# Refining a nanobody against a YokE-like PH domain

The target is a YokE-like PH domain-containing protein from unclassified Actinomycetes.

Target sequence: MNPLFFIFPTVEQGDTMVRGDSRIPFNHARLRLYTDETFLWGCTAQVETNLDGVLFFTDQRIIVAYYQKPSGVARFFWAKDEPINIRTFAFQFDDTTMRCQIDDLDVQISAEAFAGLLDWIQWNNIELQTQDAGESDAL

Starting nanobody, numbered sequentially: EVQLVESGGGLVQTGDSLRLSCAASGSTSGIDLMAWFRQAPGKQRELVARVDNDRSTLYADFAKVRFTISRDTAKQTVYLQMSSLRPEDTAVYYCAVKWQGISYWGQGTQVTVSS

Modelled complex:
């Protein structure tokens, strides 16, 4: 598989990045993007330990979506008005457990997905504006 | 298979300019992106700039004003023009390509900027 397509440049590259039941919440969230919002990268995630979901980034926010019976997607969005800091966000993942807290949700991704995230950050210059008051010490 | 040959590194003084070159050879028709990265001692490797097949570019913030990436498609060569160099720019500079999603790396060329 092409790692660039694994990083998910298009939906037509399909089930290699977002698999099985996670496609439902992924597609549900994509239909609710803003008109001027562009999908960048995403992967399958486990939400709250056992809910099938997806973690993905747009040029405006970080989105977690998941399937919760009997209905579709519950989601969490960071607001458009804050700068997206995907590099700092990646540092929030525990590098042993591959878990991160996003708002009040526990999100876990595979080690392969985390490696893909780091590679994508490296090539896309997600070197974000670290604010002087909130540089590394806000971690 | 892609092979990368970097050149143009060296020792310069603050305020100087340097031009780095990287020629790609082999099966180059699959190259999606060409880029320059750098790694200073004790730091992680970081993107300096990249250029795609349509000549769309992306620069790191530190590079936006002082550095220019360009690509000669006929020669499959990528260049990095560096101006107003500072001691902070001292690093090993790596050429890299994405070939059908796979990253290939050059051996690196040292750039040292003395004060």
């Amino acid at each position: 598989m092409n790692p660039l397509f694994f990083i998910f440049p298009t939906v037509e590259q399909g089930d290699t990045m977002v698999r099985g039941d996670s496609r439902i919440p992924f597609n549900h969230a994509r239909l609710r993007l803003y008109t001027d919002e562009t999908f960048l990268w995403g992967c399958t995630a486990q939400v709250e330990t056992n809910l099938d979901g997806v973690l993905f980034f747009t040029d405006q926010r970080i989105i977690v979506a998941y399937y919760q019976k009997p209905s579709g997607v519950a989601r969490f969005f960071w607001a458009k008005d804050e700068p997206i800091n995907i590099r700092t966000f990646a540092f929030q993942f525990d590098d042993t457990t591959m878990r991160c807290q996003i708002d009040d949700l526990d999100v876990q991704i595979s080690a392969e997905a985390f490696a893909g995230l780091l590679d994508w950050i490296q090539w896309n210059n997600i070197e974000l504006q670290t604010q002087d008051a909130g540089e590394s010490d806000a971690l | 298979e892609v092979q990368l040959v970097e050149s143009g590194g060296g020792l310069v003084q603050t305020g100087d300019s340097l031009r780095l070159s990287c020629a790609a050879s082999g099966s180059t028709s699959g190259i999606d992106l060409m880029a320059w990265f750098r790694q200073a001692p004790g730091k992680q490797r970081e993107l300096v700039a990249r250029v795609d097949n349509d000549r769309s570019t992306l620069y790191a913030d530190f590079a936006k004003v002082r550095f220019t990436i360009s690509r000669d498609t006929a020669k499959q060569t990528v260049y990095l023009q560096m101006s107003s160099l500072r001691p902070e720019d001292t690093a090993v500079y790596y050429c890299a390509v994405k070939w059908q999603g796979i990253s290939y790396w050059g051996q690196g060329t040292q750039v040292t900027v003395s004060s």

All structures and binding changes here are computed, with a structure prediction model scoring each variant's interface, and none is measured.

## K to V at position 98

Q: The starting design, our first reference, has no reliable pose, so its CDR3 residue K98 has no known partners. What does valine do here?

A: Computed binding goes down. The pose remains uncertain, leaving no contacts to explain the drop.

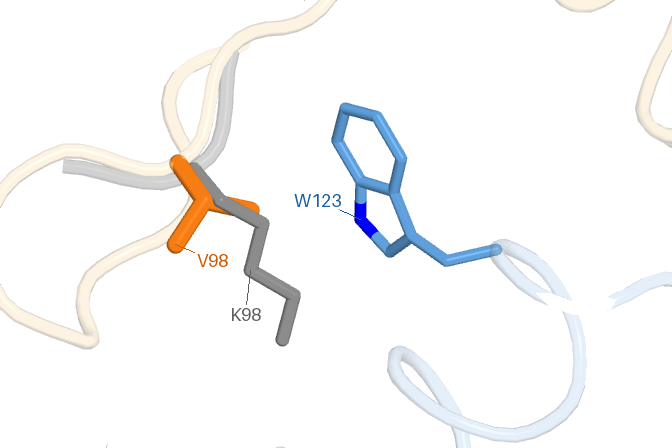
K to V at position 98 near target W123, overlaid on the new pose, with the old side chain gray, the new orange and the target blue. Each close-up shows one of several predicted models, with close polar atoms joined by dashes; a bond that most other predictions lack is treated as absent in the text.

## K to M at position 98

Q: What if methionine replaces that same lysine?

A: Computed binding goes up sharply, and this variant becomes the reference. A confident pose appears, with M98 against target L40 and W123. Methionine probably suits this hydrophobic patch because it is uncharged, unlike lysine, and reaches farther than valine.

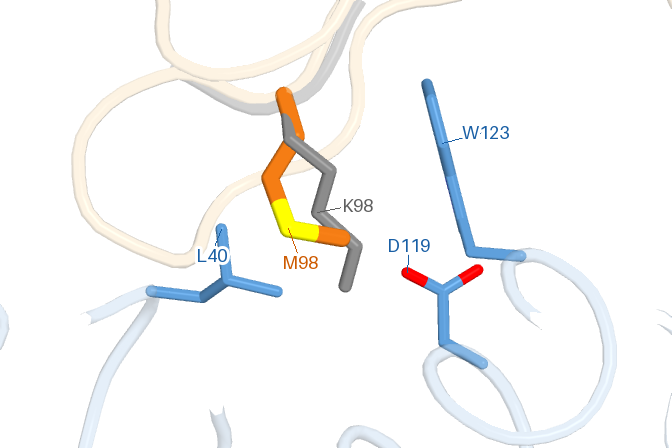
K to M at position 98 near target L40, D119 and W123, overlaid on the new pose.

## M to K at position 98, Q to R at position 100

Q: The binder's M98 contacts target L40 and W123, while its Q100 rests on target T10. How do two positive replacements fare?

A: The variant is far inferior by the score. K98 touches W123 and forms a salt bridge with target D119, but R100 finds no steady partner. The pose shifts, separating binder D32 from target T38 and binder G101 from L40. The salt bridge apparently cannot repay those losses.

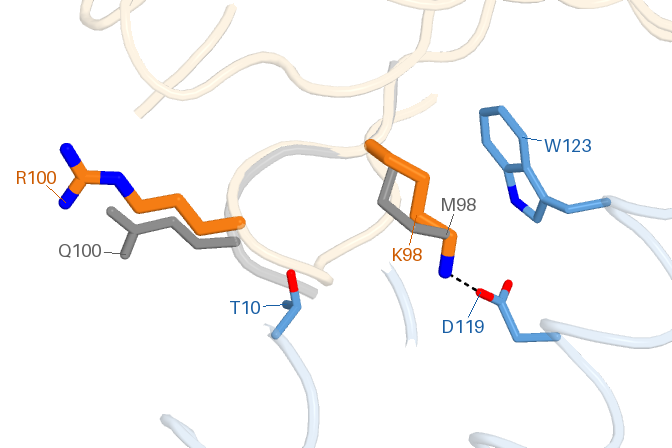
M to K at position 98 and Q to R at position 100 near target T10, D119 and W123, overlaid on the new pose.

## A to E at position 96, G to S at position 101

Q: In CDR3, A96 sits against target W123, and G101 makes a backbone-to-backbone hydrogen bond with target L40. What happens when both grow?

A: Computed binding goes down steeply, and no reliable pose remains. Glutamate may crowd the tryptophan with a charged group, or serine may strain the loop; either could be responsible.

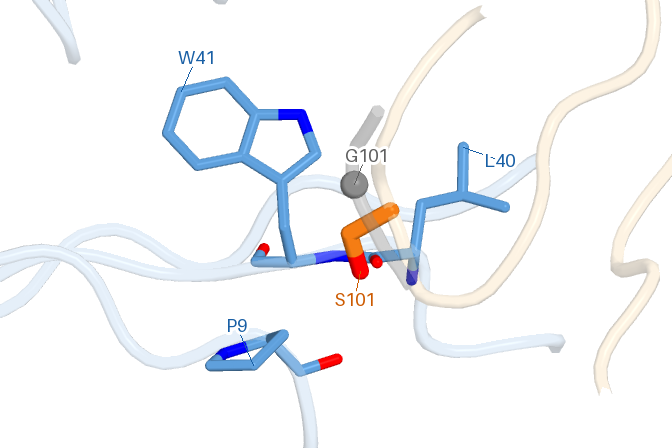
G to S at position 101 near target P9, L40 and W41, overlaid on the earlier pose.

## S to T at position 103

Q: The binder's S103 hydrogen-bonds to target D119 and W123. Does an added methyl group matter?

A: Computed binding is essentially unchanged, so the reference stays. T103 keeps the W123 bond and leans on that residue, but loses D119. Binder D32 and Q100 also leave target T38 and T10. The new packing may offset these losses.

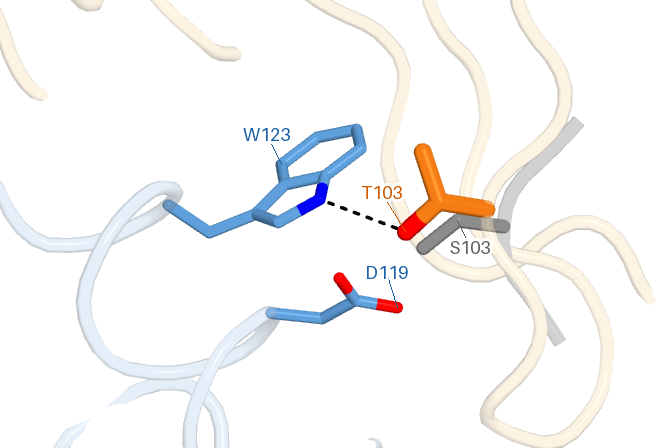
S to T at position 103 beside target D119 and W123.

## L to G at position 58, S to T at position 103

Q: CDR2's L58 lies against target N124. What if it becomes glycine while threonine again replaces S103, the partner of target D119 and W123?

A: This pair is far inferior by the score and has no dependable pose. Since T103 alone is tolerated, suspicion falls on G58, which removes a packing side chain and may loosen the backbone.

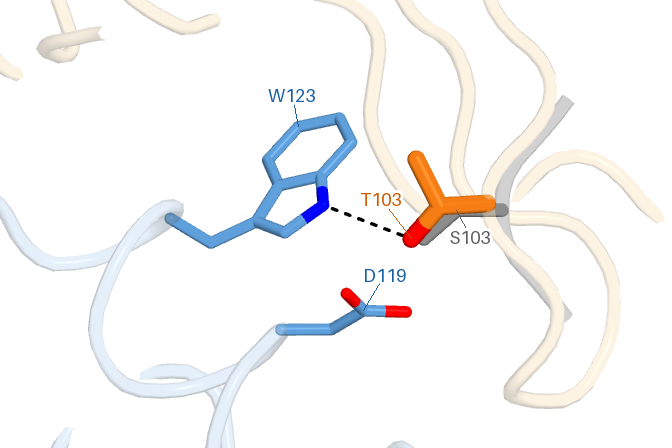
S to T at position 103 in the paired variant, with target D119 and W123.

## R to T at position 50

Q: CDR2's R50 hydrogen-bonds to target N124 and the backbones of D59 and W123, and also lies against W123. Can threonine stand in?

A: Computed binding goes down heavily, and the pose becomes uncertain. Threonine is probably too short to span these partners.

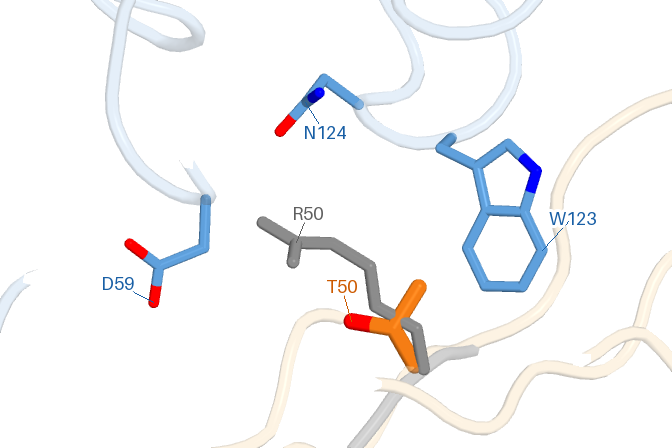
R to T at position 50 near target D59, W123 and N124, overlaid on the earlier pose.

## D to N at position 52

Q: CDR2's D52 sits close to target D59, another negative residue. What does an amide change?

A: The variant is superior by the score and becomes the reference. N52 hydrogen-bonds to target T38 and D59. Asparagine likely relieves repulsion while adding a hydrogen-bond donor of nearly the same shape.

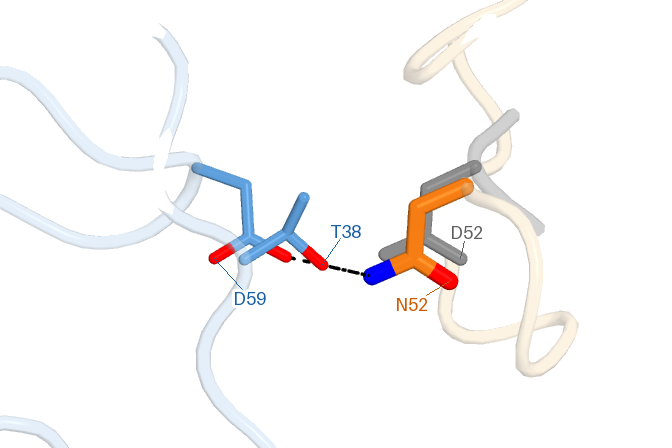
D to N at position 52 beside target T38 and D59.

## R to K at position 50, G to D at position 101

Q: Binder R50 engages target D59, W123 and N124, while binder G101 bonds to target L40's backbone. How do lysine and aspartate fare together?

A: Computed binding goes down a long way, with no trustworthy pose. Aspartate may disturb the backbone pairing, but this variant cannot separate the replacements.

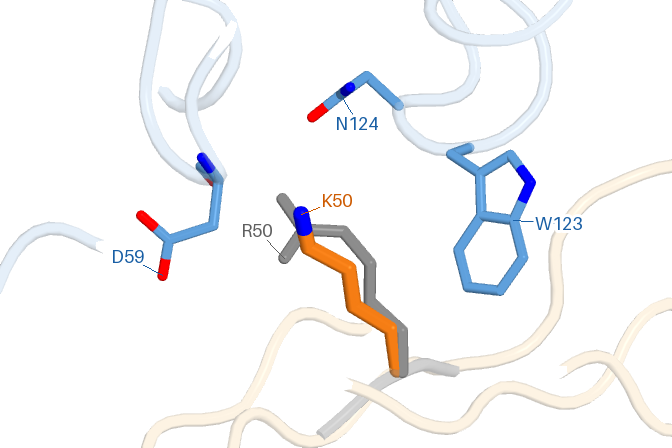
R to K at position 50 near target D59, W123 and N124, overlaid on the earlier pose.

## L to P at position 33, S to G at position 103

Q: CDR1's L33 nestles against target L40 and W123, and binder S103 bonds to target D119 and W123. What do proline and glycine bring?

A: The result is far inferior by the score and lacks a credible pose. Proline may distort CDR1 and glycine removes a hydroxyl, though their individual costs are unknown.

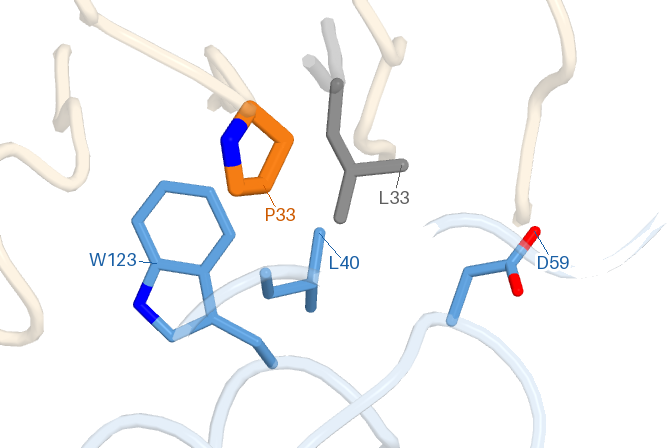
L to P at position 33 near target L40, D59 and W123.

## R to K at position 50

Q: Besides hydrogen bonding, binder R50 presses against target D59 and W123. What does lysine do alone?

A: Computed binding goes down, and the reference stands. K50 still bonds to target N124 and both backbones but loses the packing, which may matter in this setting. The milder drop suggests D101 contributed to the earlier pair's large one.

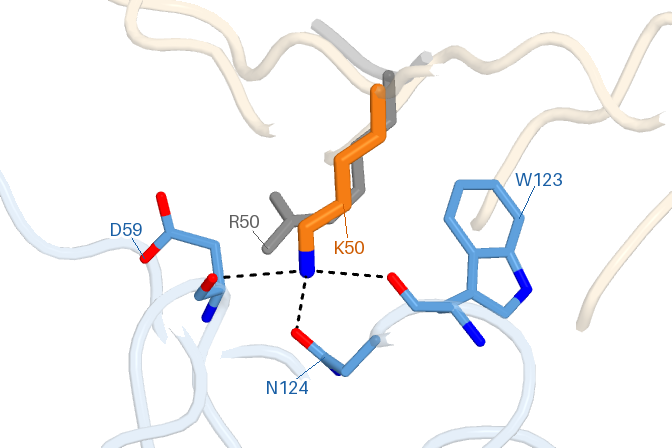
R to K at position 50 beside target D59, W123 and N124.

## D to R at position 54, T to V at position 57

Q: In CDR2, D54 only grazes target D36, and T57 just brushes target K80. What follows from replacing both?

A: Computed binding goes up, and both replacements enter the reference. R54 hydrogen-bonds to target T38. V57 has no consistent partner, but neighboring L58 now rests on K80. A positive side chain plausibly suits the target's acidic D36–E37 loop, though neither replacement can be credited separately.

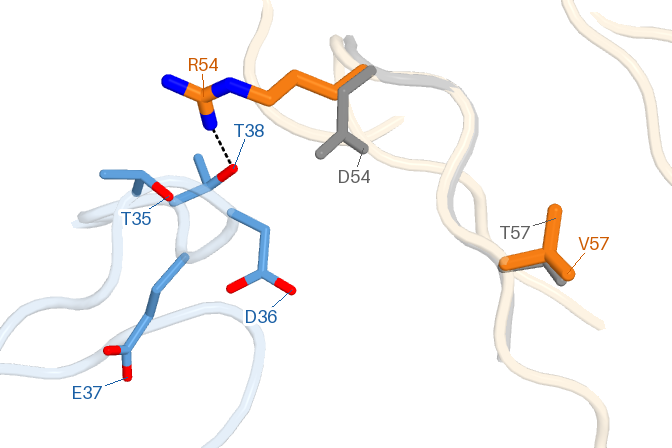
D to R at position 54 and T to V at position 57, with target T35, D36, E37 and T38.

## R to K at position 50, Q to R at position 100

Q: Binder R50 still engages target D59, W123 and N124, and binder Q100 touches target T10. How does the updated reference take these replacements?

A: The score is about level, so neither is kept. K50 retains the hydrogen bonds without the packing, and R100 touches T10. Binder N52 adds contacts with target D36, T38 and D59, perhaps compensating, while binder D32 and L58 leave target L40 and K80.

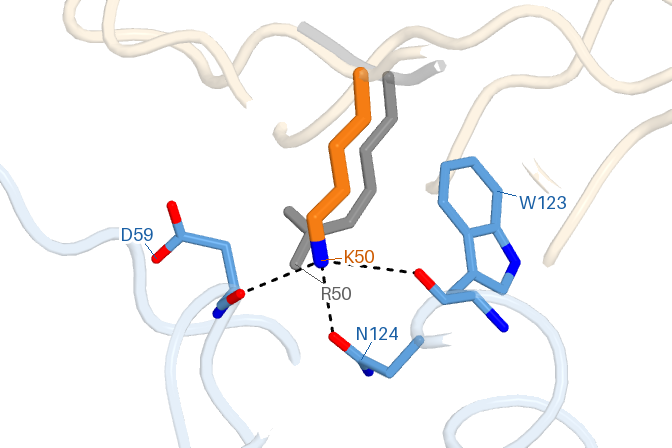
R to K at position 50 in the paired variant, with target D59, W123 and N124.

## R to K at position 50, with R54 and V57 present

Q: What if lysine alone takes over R50's place among target D59, W123 and N124?

A: Computed binding holds roughly steady, and R50 stays. K50 bonds to N124 and D59's backbone but loses W123, and binder D32 leaves target L40. Binder L33 gains target D59, while N52 gains D36's backbone and packing against T38. These neighbors may explain why lysine costs less than before.

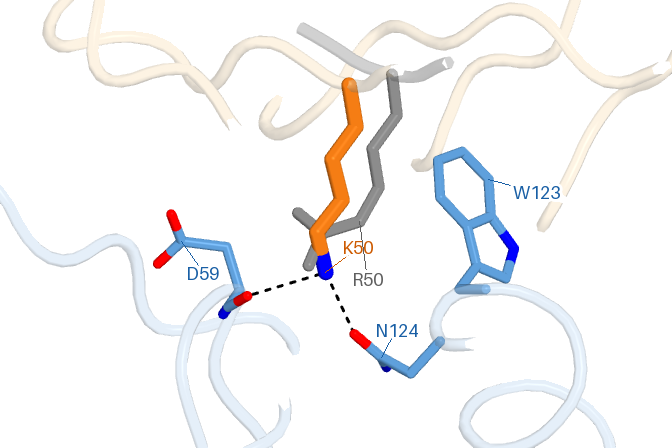
R to K at position 50 in the updated binder, with target D59, W123 and N124.

## Q to R at position 100

Q: Binder Q100 leans on target T10. What does arginine do by itself?

A: Computed binding barely moves, and the reference is unchanged. R100 makes the same contact, suggesting either long side chain serves. This also points toward K98 in the earlier variant combining the two, although the background differs.

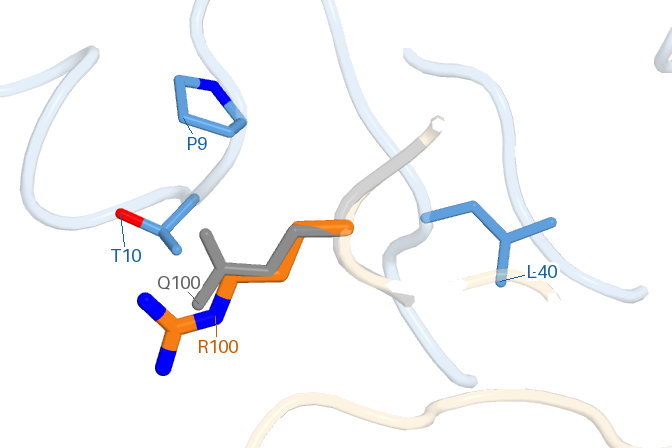
Q to R at position 100 near target P9, T10 and L40.

## R to S at position 50, N to L at position 52

Q: Binder R50 bonds to target D59, W123 and N124, and binder N52 to target T38 and D59. How do serine and leucine compare?

A: They are far inferior by the score, with no convincing pose. Serine lacks reach and leucine's side chain cannot hydrogen-bond, so both may contribute.

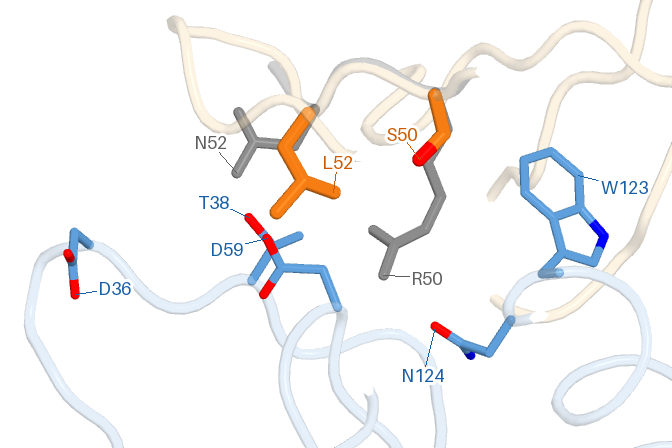
R to S at position 50 and N to L at position 52 near target T38, D59, W123 and N124, overlaid on the earlier pose.

## What this target wants

The best design carries M98, N52, R54 and V57, and its predicted binding is far above the start's.

Final sequence: EVQLVESGGGLVQTGDSLRLSCAASGSTSGIDLMAWFRQAPGKQRELVARVNNRRSVLYADFAKVRFTISRDTAKQTVYLQMSSLRPEDTAVYYCAVMWQGISYWGQGTQVTVSS

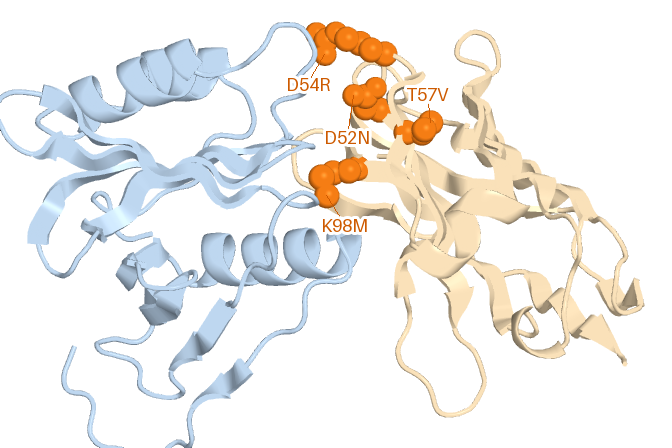
The final complex, with the target pale blue, the binder pale orange and the replaced side chains as orange spheres.

The predictions favor a hydrophobic surround for target W123, supplied by binder L33, A35, F37, A96 and M98, with L33 and M98 also covering target L40. Position 98 does best with a long, uncharged side chain. Binder G101 pairs with L40's backbone, and position 103 accepts a small hydroxyl-bearing residue. In the framework, R45 and W105 meet target Q122, and L47's backbone bonds to target N125.

Around target T38 and D59, the predictions favor hydrogen-bond donors: a long, positive residue at binder position 50, most consistently arginine, a neutral amide at 52, and arginine at 54, tested only alongside V57. Position 100 accepts glutamine or arginine.

They disfavor valine or lysine at 98, short side chains at 50 and a negative charge at 52. On evidence from paired replacements only, they also caution against proline at 33, glutamate at 96, glycine at 58 or 103, leucine at 52 and replacing G101.